Sequence changes in a minibinder against a Bacteroides DUF3168 domain-containing protein

Target sequence: MKYSDYAIMNDMRATLLADGRIKDLIGEKISPIIIPGETEGDAVYYGSYGLKSEHTKHGIYSYSMHVAYSVVSDDCDRMNEIAWLIVEALSGEFETPHIRVSVEDKDEMSQDGKFIKSIDFLVTW

Starting binder sequence: EEEEEEEEEEEEEDEEEVEEIEKALRKKYRRAFIQYLISDDPETKEEILEMLKIFQFLMFILRILR

Backbone model:
């Protein structure tokens, strides 16, 4: 069942789109990786994986999943700035539905003038 | 009683193996994600996209088995 995991993904994207600092840097170029959009310039891509239920002997206690947010830029400083703003905007607790988002890992790569930082968020609810 | 105890240990060992497999799949997913974004070759990008779908499916299957 994809209850709330889809809604959470939508809420995370909407949070980024509502952030004026992020919007100034990348506009609305925040796309799921499975449905690639136009990719010129700085952009952000995301995907979810690892949905898991947490339970006790009495049933399901909570859910968790991992969400990867990847920043692409042709400038390392801009990549890092966008990545930091995403961490700042998404990390913490949200209230509709109540979810907790924290950074669990980061990976970075550069090749052919592209700089990419991928942030692994652990989302629990 | 001995079979019940052995079954519980086997279940705990199986869950640890599933967790390690899931962690490896998550790492493979993140690395493929990055490779997809770096690659300039459309054929390579399509292959990587299929890998991402496979990794997501495998992680989904692992969740069902638990």
């Amino acid at each position: 069942m994809k209850y709330s995991d889809y809604a959470i993904m939508n809420d995370m994207r909407a949070t980024l789109l509502a952030d004026g600092r992020i919007k100034d840097l990348i506009g609305e170029k925040i796309s799921p990786i499975i449905i690639p959009g136009e990719t010129e310039g700085d952009a952000v891509y995301y995907g979810s994986y690892g949905l898991k239920s947490e339970h006790t002997k009495h049933g399901i206690y909570s859910y968790s999943m991992h969400v990867a947010y990847s920043v692409v830029s042709d400038d390392c400083d801009r990549m890092n700035e966008i990545a930091w703003l995403i961490v700042e905007a998404l990390s913490g607790e949200f209230e509709t539905p109540h979810i907790r988002v924290s950074v669990e890992d980061k990976d970075e790569m550069s090749q052919d003038g592209k700089f990419i930082k991928s942030i692994d968020f652990l989302v629990t609810w | 009683e001995e079979e019940e105890e052995e079954e519980e240990e086997e279940e705990e060992e199986d869950e640890e193996e599933v967790e390690e497999i899931e962690k490896a799949l998550r790492k493979k997913y993140r690395r493929a994600f990055i490779q997809y974004l770096i690659s300039d070759d459309p054929e390579t990008k399509e292959e990587i996209l299929e890998m991402l779908k496979i990794f997501q499916f495998l992680m989904f299957i692992l969740r069902i088995l638990r």

All structures and outcomes here were computed rather than measured, with the effect of each mutation inferred from a prediction of the complex.

1. The first mutant introduced D40->K and I64->N into the starting binder. The modelled interface improved, and this became the best design so far. The starting binder had not been placed reliably on the target. Now N64, in binder helix 2, hydrogen-bonded to the backbone of target L51 and rested against target K52, while the binder's loop residue K40 made no consistent contact. An amide can pair with exposed backbone as isoleucine cannot, which suggested a role for N64, although neither mutation was tested alone.

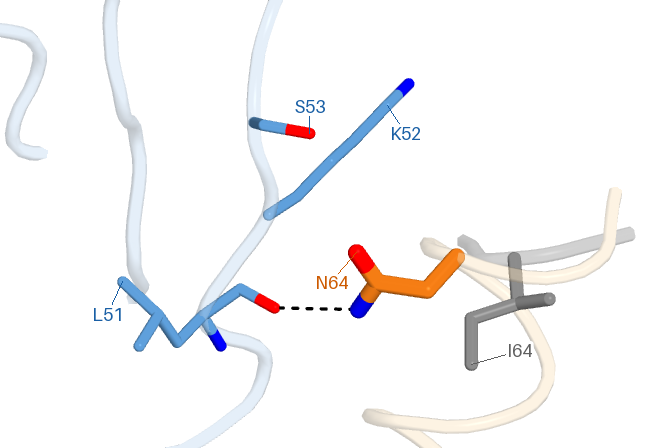
I64->N near target L51, K52 and S53, with the old binder overlaid on the new pose; the old side chain is gray, the new one orange and the target's residues blue. These views use one predicted model apiece and draw its polar contacts as dashes; some don't hold up in repeat predictions, and the text doesn't count them.

2. Y29->F and R31->G, both in binder helix 1, ranked lower than the best design so far and left the binder's placement uncertain. Y29 had lain against target Y49 and A68, and R31 had formed a salt bridge with target D107. Phenylalanine kept the ring but lacked the hydroxyl. Glycine removed the charge and tends to destabilize helices, so it was a plausible cause.

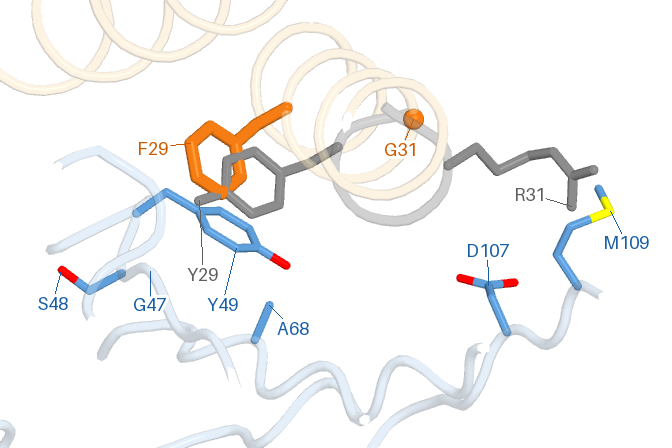
Y29->F and R31->G with target Y49, A68 and D107.

3. With R26->I and L37->I, the calculation disfavored the binder. Position 26 still touched target Y49 and H66 but lost its salt bridge to target D120. L37 had nestled among target Y45, V72 and I116, whereas I37 met target I33 and Y45. Binder R30 and F33 picked up contacts, but Y29, I34 and R63 each gave some up. The missing charge and the altered branching could both have contributed.

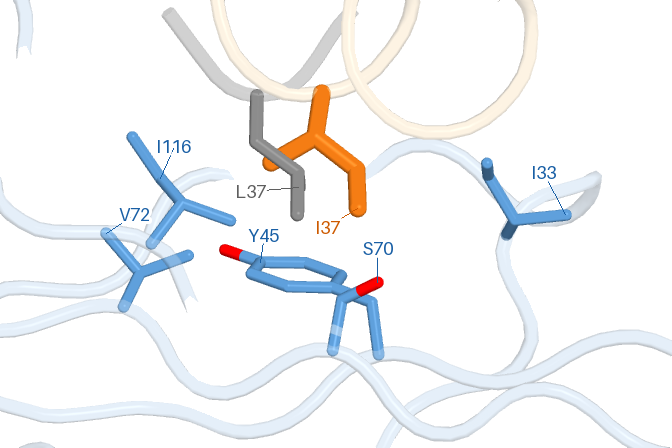
L37->I with target I33, Y45, V72 and I116.

4. The next mutant combined E22->Q, R30->M, F33->R and L52->E. It was predicted to diminish binding, and no dependable arrangement emerged. Binder E22 and L52 had only grazed the target. R30, however, had formed salt bridges with target D105, D107 and D120, and F33 had sat among target I33, Y45, Y46, A68 and S70. Removing a charge from an acidic patch while adding one to a largely nonpolar patch probably suited neither.

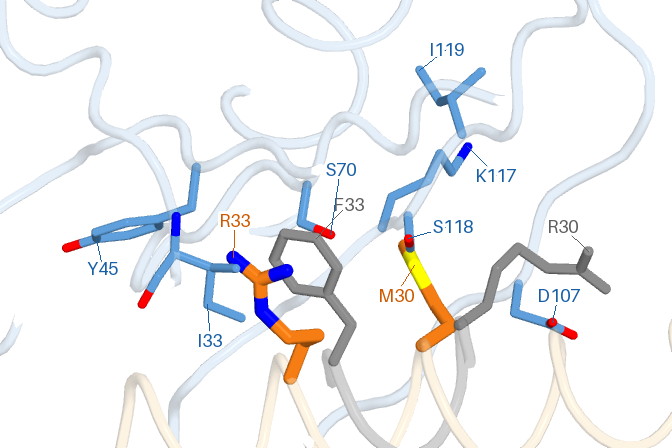
R30->M and F33->R, overlaid on the earlier pose, with target I33, Y45, S70 and D107.

5. E22->P and L52->A made the modelled interface deteriorate sharply, leaving no clear docking position. Binder E22 had merely brushed target H66, and binder L52 target I33, so the contacts did not explain a loss this large. Proline lacks the backbone NH that a helix needs and may have distorted helix 1, while alanine may have loosened the binder's own packing.

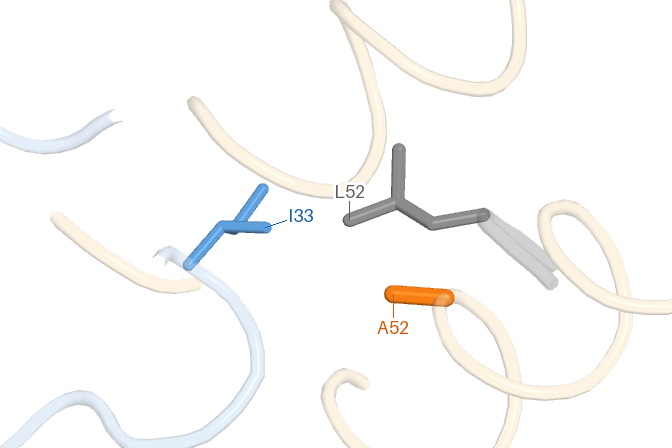
L52->A beside target I33.

6. A mutant carrying K27->R, Y36->F, L37->P and L52->P ranked far lower and could not be placed with confidence. The first two mutations were conservative, at binder positions that had skimmed target D107 and leaned on target I33, respectively. The others put a proline into each helix and removed the leucine that had met target Y45, V72 and I116. Damage to the helices seemed the likeliest explanation.

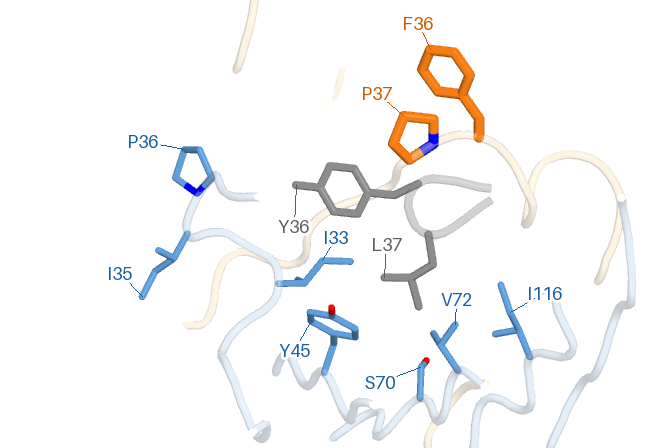
L37->P and Y36->F, overlaid on the earlier pose, with target I33, Y45, V72 and I116.

7. The calculation favored I38->L with F60->S, and both were carried forward. Binder L38 kept the contacts with target M109, Q111 and I116 and also reached target K114. F60 had hardly met the target's G50 and L51, but S60 settled against G50 and hydrogen-bonded to the L51 backbone. Nearby, binder R63 gained contact with target H66, and binder N64 a hydrogen bond to the backbone of target S53. Leucine's different branching may have fitted better, or the small serine may have let helix 2 approach the target's loop.

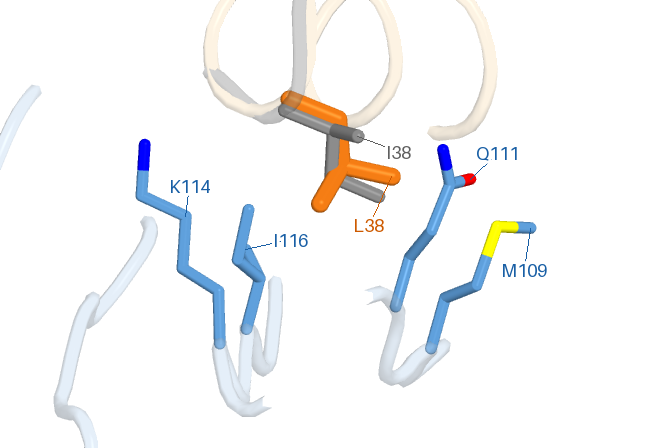
I38->L with target M109, Q111, K114 and I116.

8. I34->V together with L38->Y was predicted to diminish binding greatly, and the binder no longer had a well-defined position. Binder I34 had packed against target D107, M109, I116 and S118, and L38 had covered the adjoining surface around target Q111 and K114. Valine may have been too short to fill the first site, or tyrosine too bulky for the second.

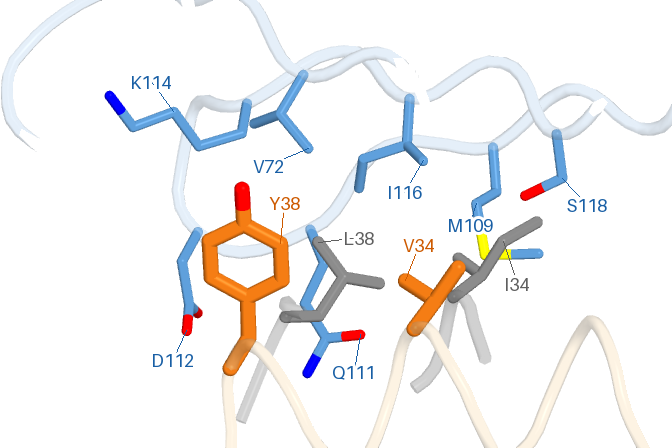
I34->V and L38->Y with target M109, Q111, K114, I116 and S118.

9. After R31->K and R63->L, the modelled interface deteriorated markedly. Binder K31 failed to keep the salt bridge to target D107. R63 had hydrogen-bonded to target S64 and the G50 backbone while touching G50, K52 and H66; leucine retained only the packing against G50 and K52. Binder N64 also lost its bond to target L51, and binder Y29 and Q56 lost contacts. New salt bridges from binder E22 and K27 did not compensate, suggesting that the hydrogen bonds around the target's loop mattered.

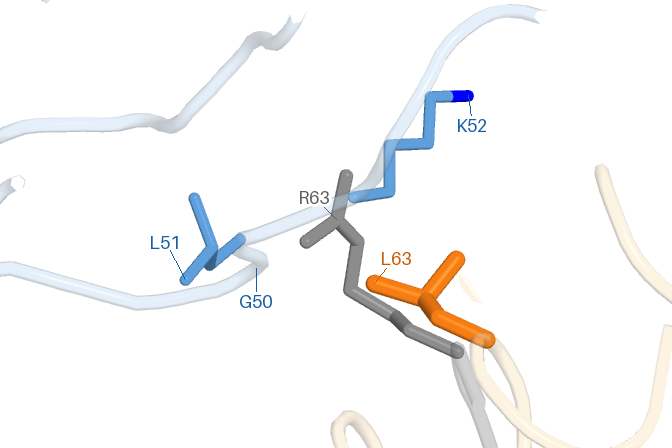
R63->L with target G50, L51 and K52, the old binder overlaid on the new pose.

10. Y36->H, L52->E, Q56->M and R63->L were made together. The calculation strongly disfavored this mutant and found no convincing pose. Binder Y36 and, marginally, L52 had touched target I33, and both became more polar. Binder Q56 had bonded to the backbone of target S48, and R63 to target G50 and S64, and both became nonpolar. R63->L had now appeared in two large losses, though never alone.

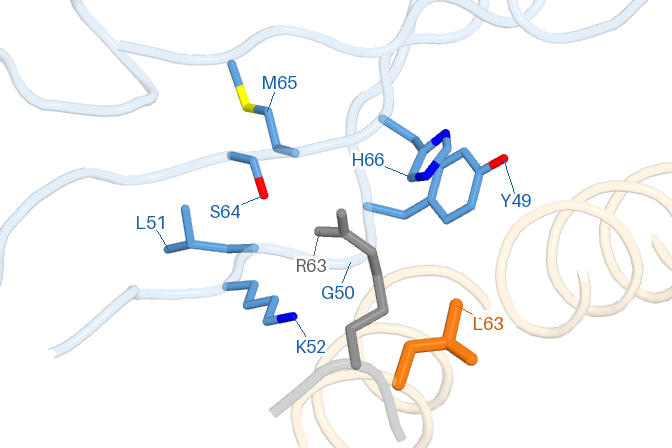
R63->L, overlaid on the earlier pose, with target G50, K52, S64 and H66.

11. The pair E15->K and R30->I ranked lower. Binder position 15 made no lasting target contact with either side chain, which pointed to position 30. Isoleucine there touched target D120 but could not replace arginine's salt bridges to target D105, D107 and D120. Binder K27 formed a new bridge to D105, apparently an inadequate substitute.

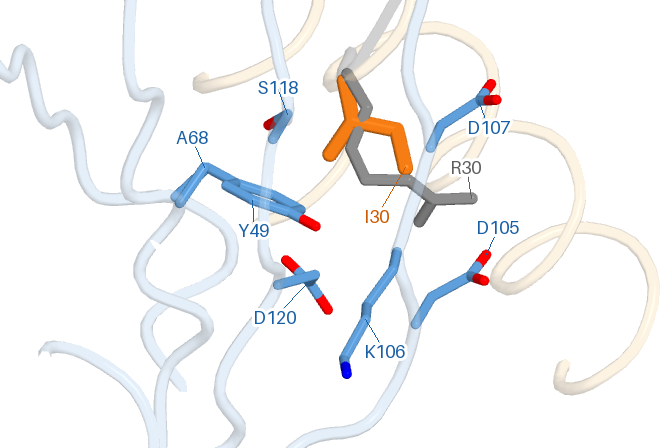
R30->I with target D105, D107 and D120.

12. E4->D, I48->L, Q56->A and R66->I were together predicted to boost binding, giving a new best design so far. Binder positions 4 and 48 had no persistent target contact before or after, and position 66 lost a faint one with target K52. A56 still touched target Y49 but gave up the hydrogen bond to the target's S48 backbone, which was evidently dispensable here. Binder R26 gained a salt bridge to target D105. The contacts at the mutated positions did not account for the gain.

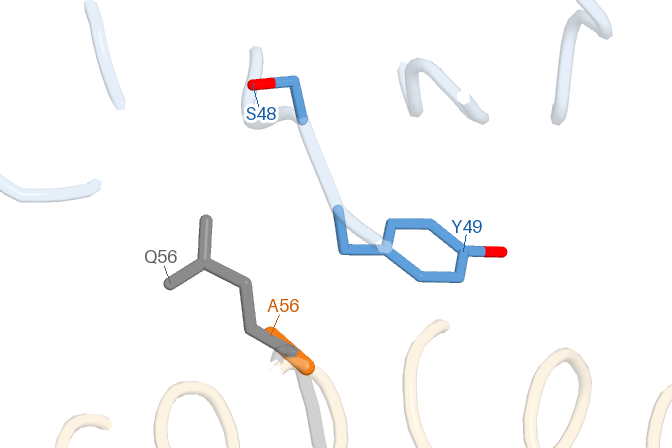
Q56->A with target S48 and Y49.

13. For S60->N with N64->S, the modelled interface deteriorated. Binder S60, by now only lightly touching target G50 and L51, gave way to an asparagine that bonded to the G50 backbone. Serine at binder position 64, however, kept neither the hydrogen bond to target L51 nor the contact with target K52, perhaps because it was too short. Binder R63 also lost a hydrogen bond to target S64 and its contact with target H66.

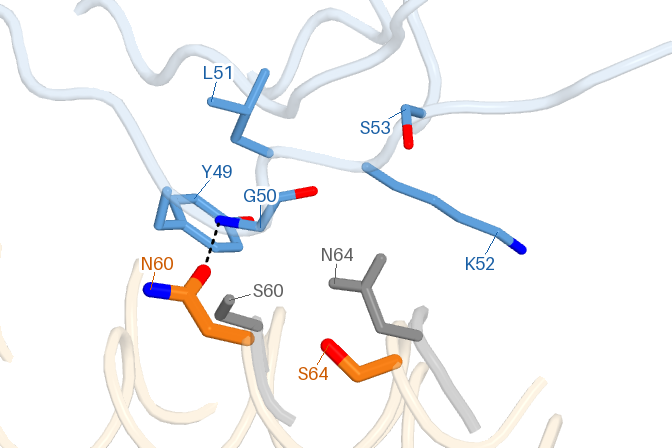
S60->N and N64->S with target G50, L51, K52 and S53.

14. F33->E and N64->H were heavily disfavored by the calculation, which gave no trustworthy placement. Glutamate put a charge where the binder's phenyl ring had covered target I33, Y45, Y46, A68 and S70, and burying it would probably be costly. Histidine can form hydrogen bonds, but its larger ring may not have reproduced asparagine's fit to the backbone of target L51.

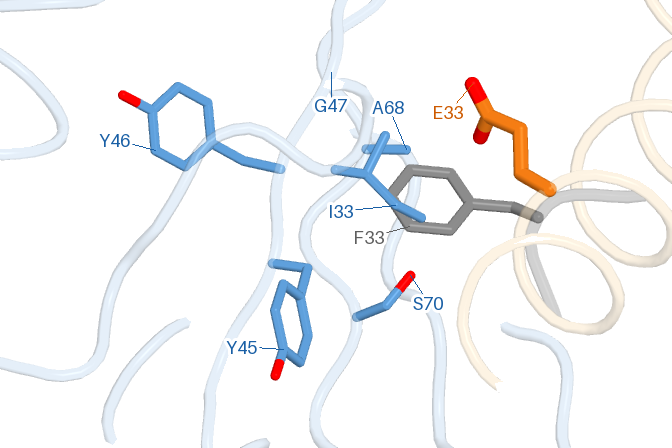
F33->E with target I33, Y45, Y46, A68 and S70.

15. With I34->M and M59->V, the modelled interface improved, and both mutations were kept. Binder M34 preserved the contacts with target D107, M109, I116 and S118 and extended to target E108, as might be expected of a longer, flexible side chain. V59 stayed on target Y49 but no longer reached target G50. The surrounding contacts shifted too: binder K27 replaced R31 as a partner of target D107, R30 paired with target D120, and Q35 met target M109. Binder R26 lost its bridge to target D105, and Y29 its contact with target A68. Methionine's reach was a plausible but unisolated cause of the gain.

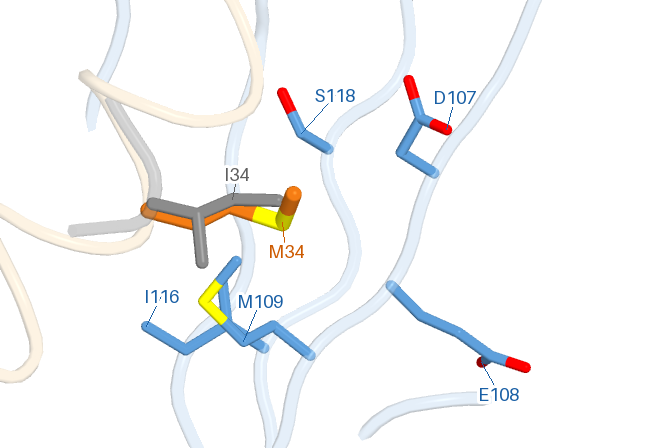
I34->M with target D107, E108, M109, I116 and S118.

16. F33->L combined with L37->Q ranked much lower. Of the broad target patch that binder F33 had covered, leucine touched only Y45. Binder Q37 kept target Y45 and I116 and reached target I35, but lost target I33 and V72. A new contact between binder Y36 and target I34 did not offset this. A smaller side chain beside a polar one probably covered this hydrophobic surface poorly.

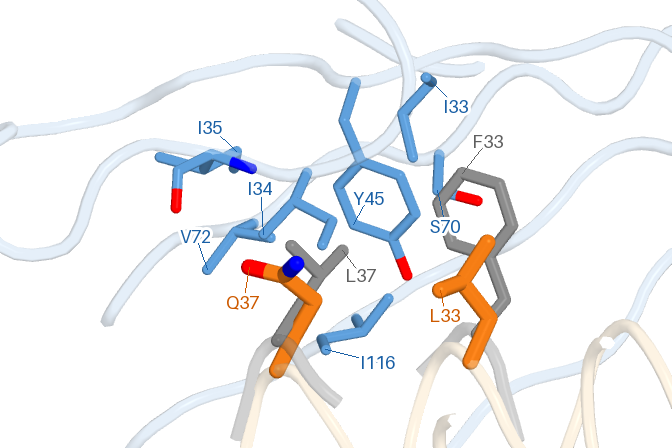
L37->Q and F33->L with target I33, Y45, S70, V72 and I116.

The best design overall was mutant 15, which ranked far higher than the start and had a confidently predicted interface. It carried E4->D, I34->M, I38->L, D40->K, I48->L, Q56->A, M59->V, F60->S, I64->N and R66->I.

Final binder sequence: EEEDEEEEEEEEEDEEEVEEIEKALRKKYRRAFMQYLLSKDPETKEELLEMLKIFAFLVSILRNLI

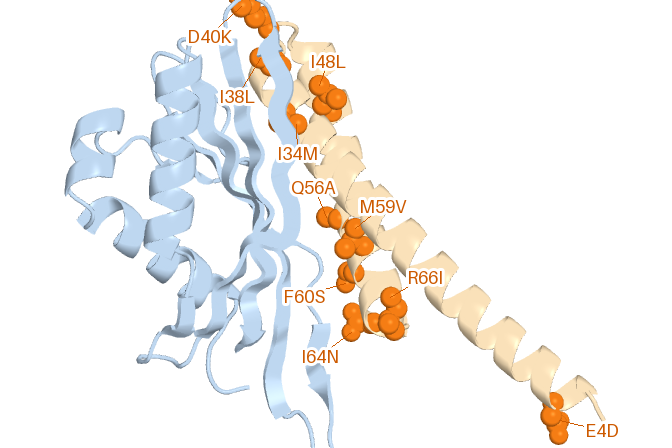
The whole final complex, with the target pale blue, the binder pale orange and the side chains that differ from the start as orange spheres.

The predictions favored a hydrophobic face on binder helix 1, laid across the target's strands. It needed an aromatic ring at position 33 over target I33, Y45 and A68, and leucine at 37 against target Y45, V72 and I116. Methionine at 34 and leucine at 38 suited the surface around target M109 and I116. Beside this face, the calculation favored positive charge, with binder R26, K27 and especially R30 meeting target D105, D107 and D120.

On helix 2, the predictions favored hydrogen-bond donors able to reach the backbone of the target's G50 and L51 loop: arginine at binder position 63 and asparagine at 64, with a small serine nearby at 60.

Disfavored mutants included those with prolines or glycine in the helices, a charged or smaller residue at 33, a differently branched or polar one at 37, valine at 34 with tyrosine at 38, or nonpolar replacements for R26, R30 or R63. Because mutations always came in groups, these preferences remained inferences about predicted binding.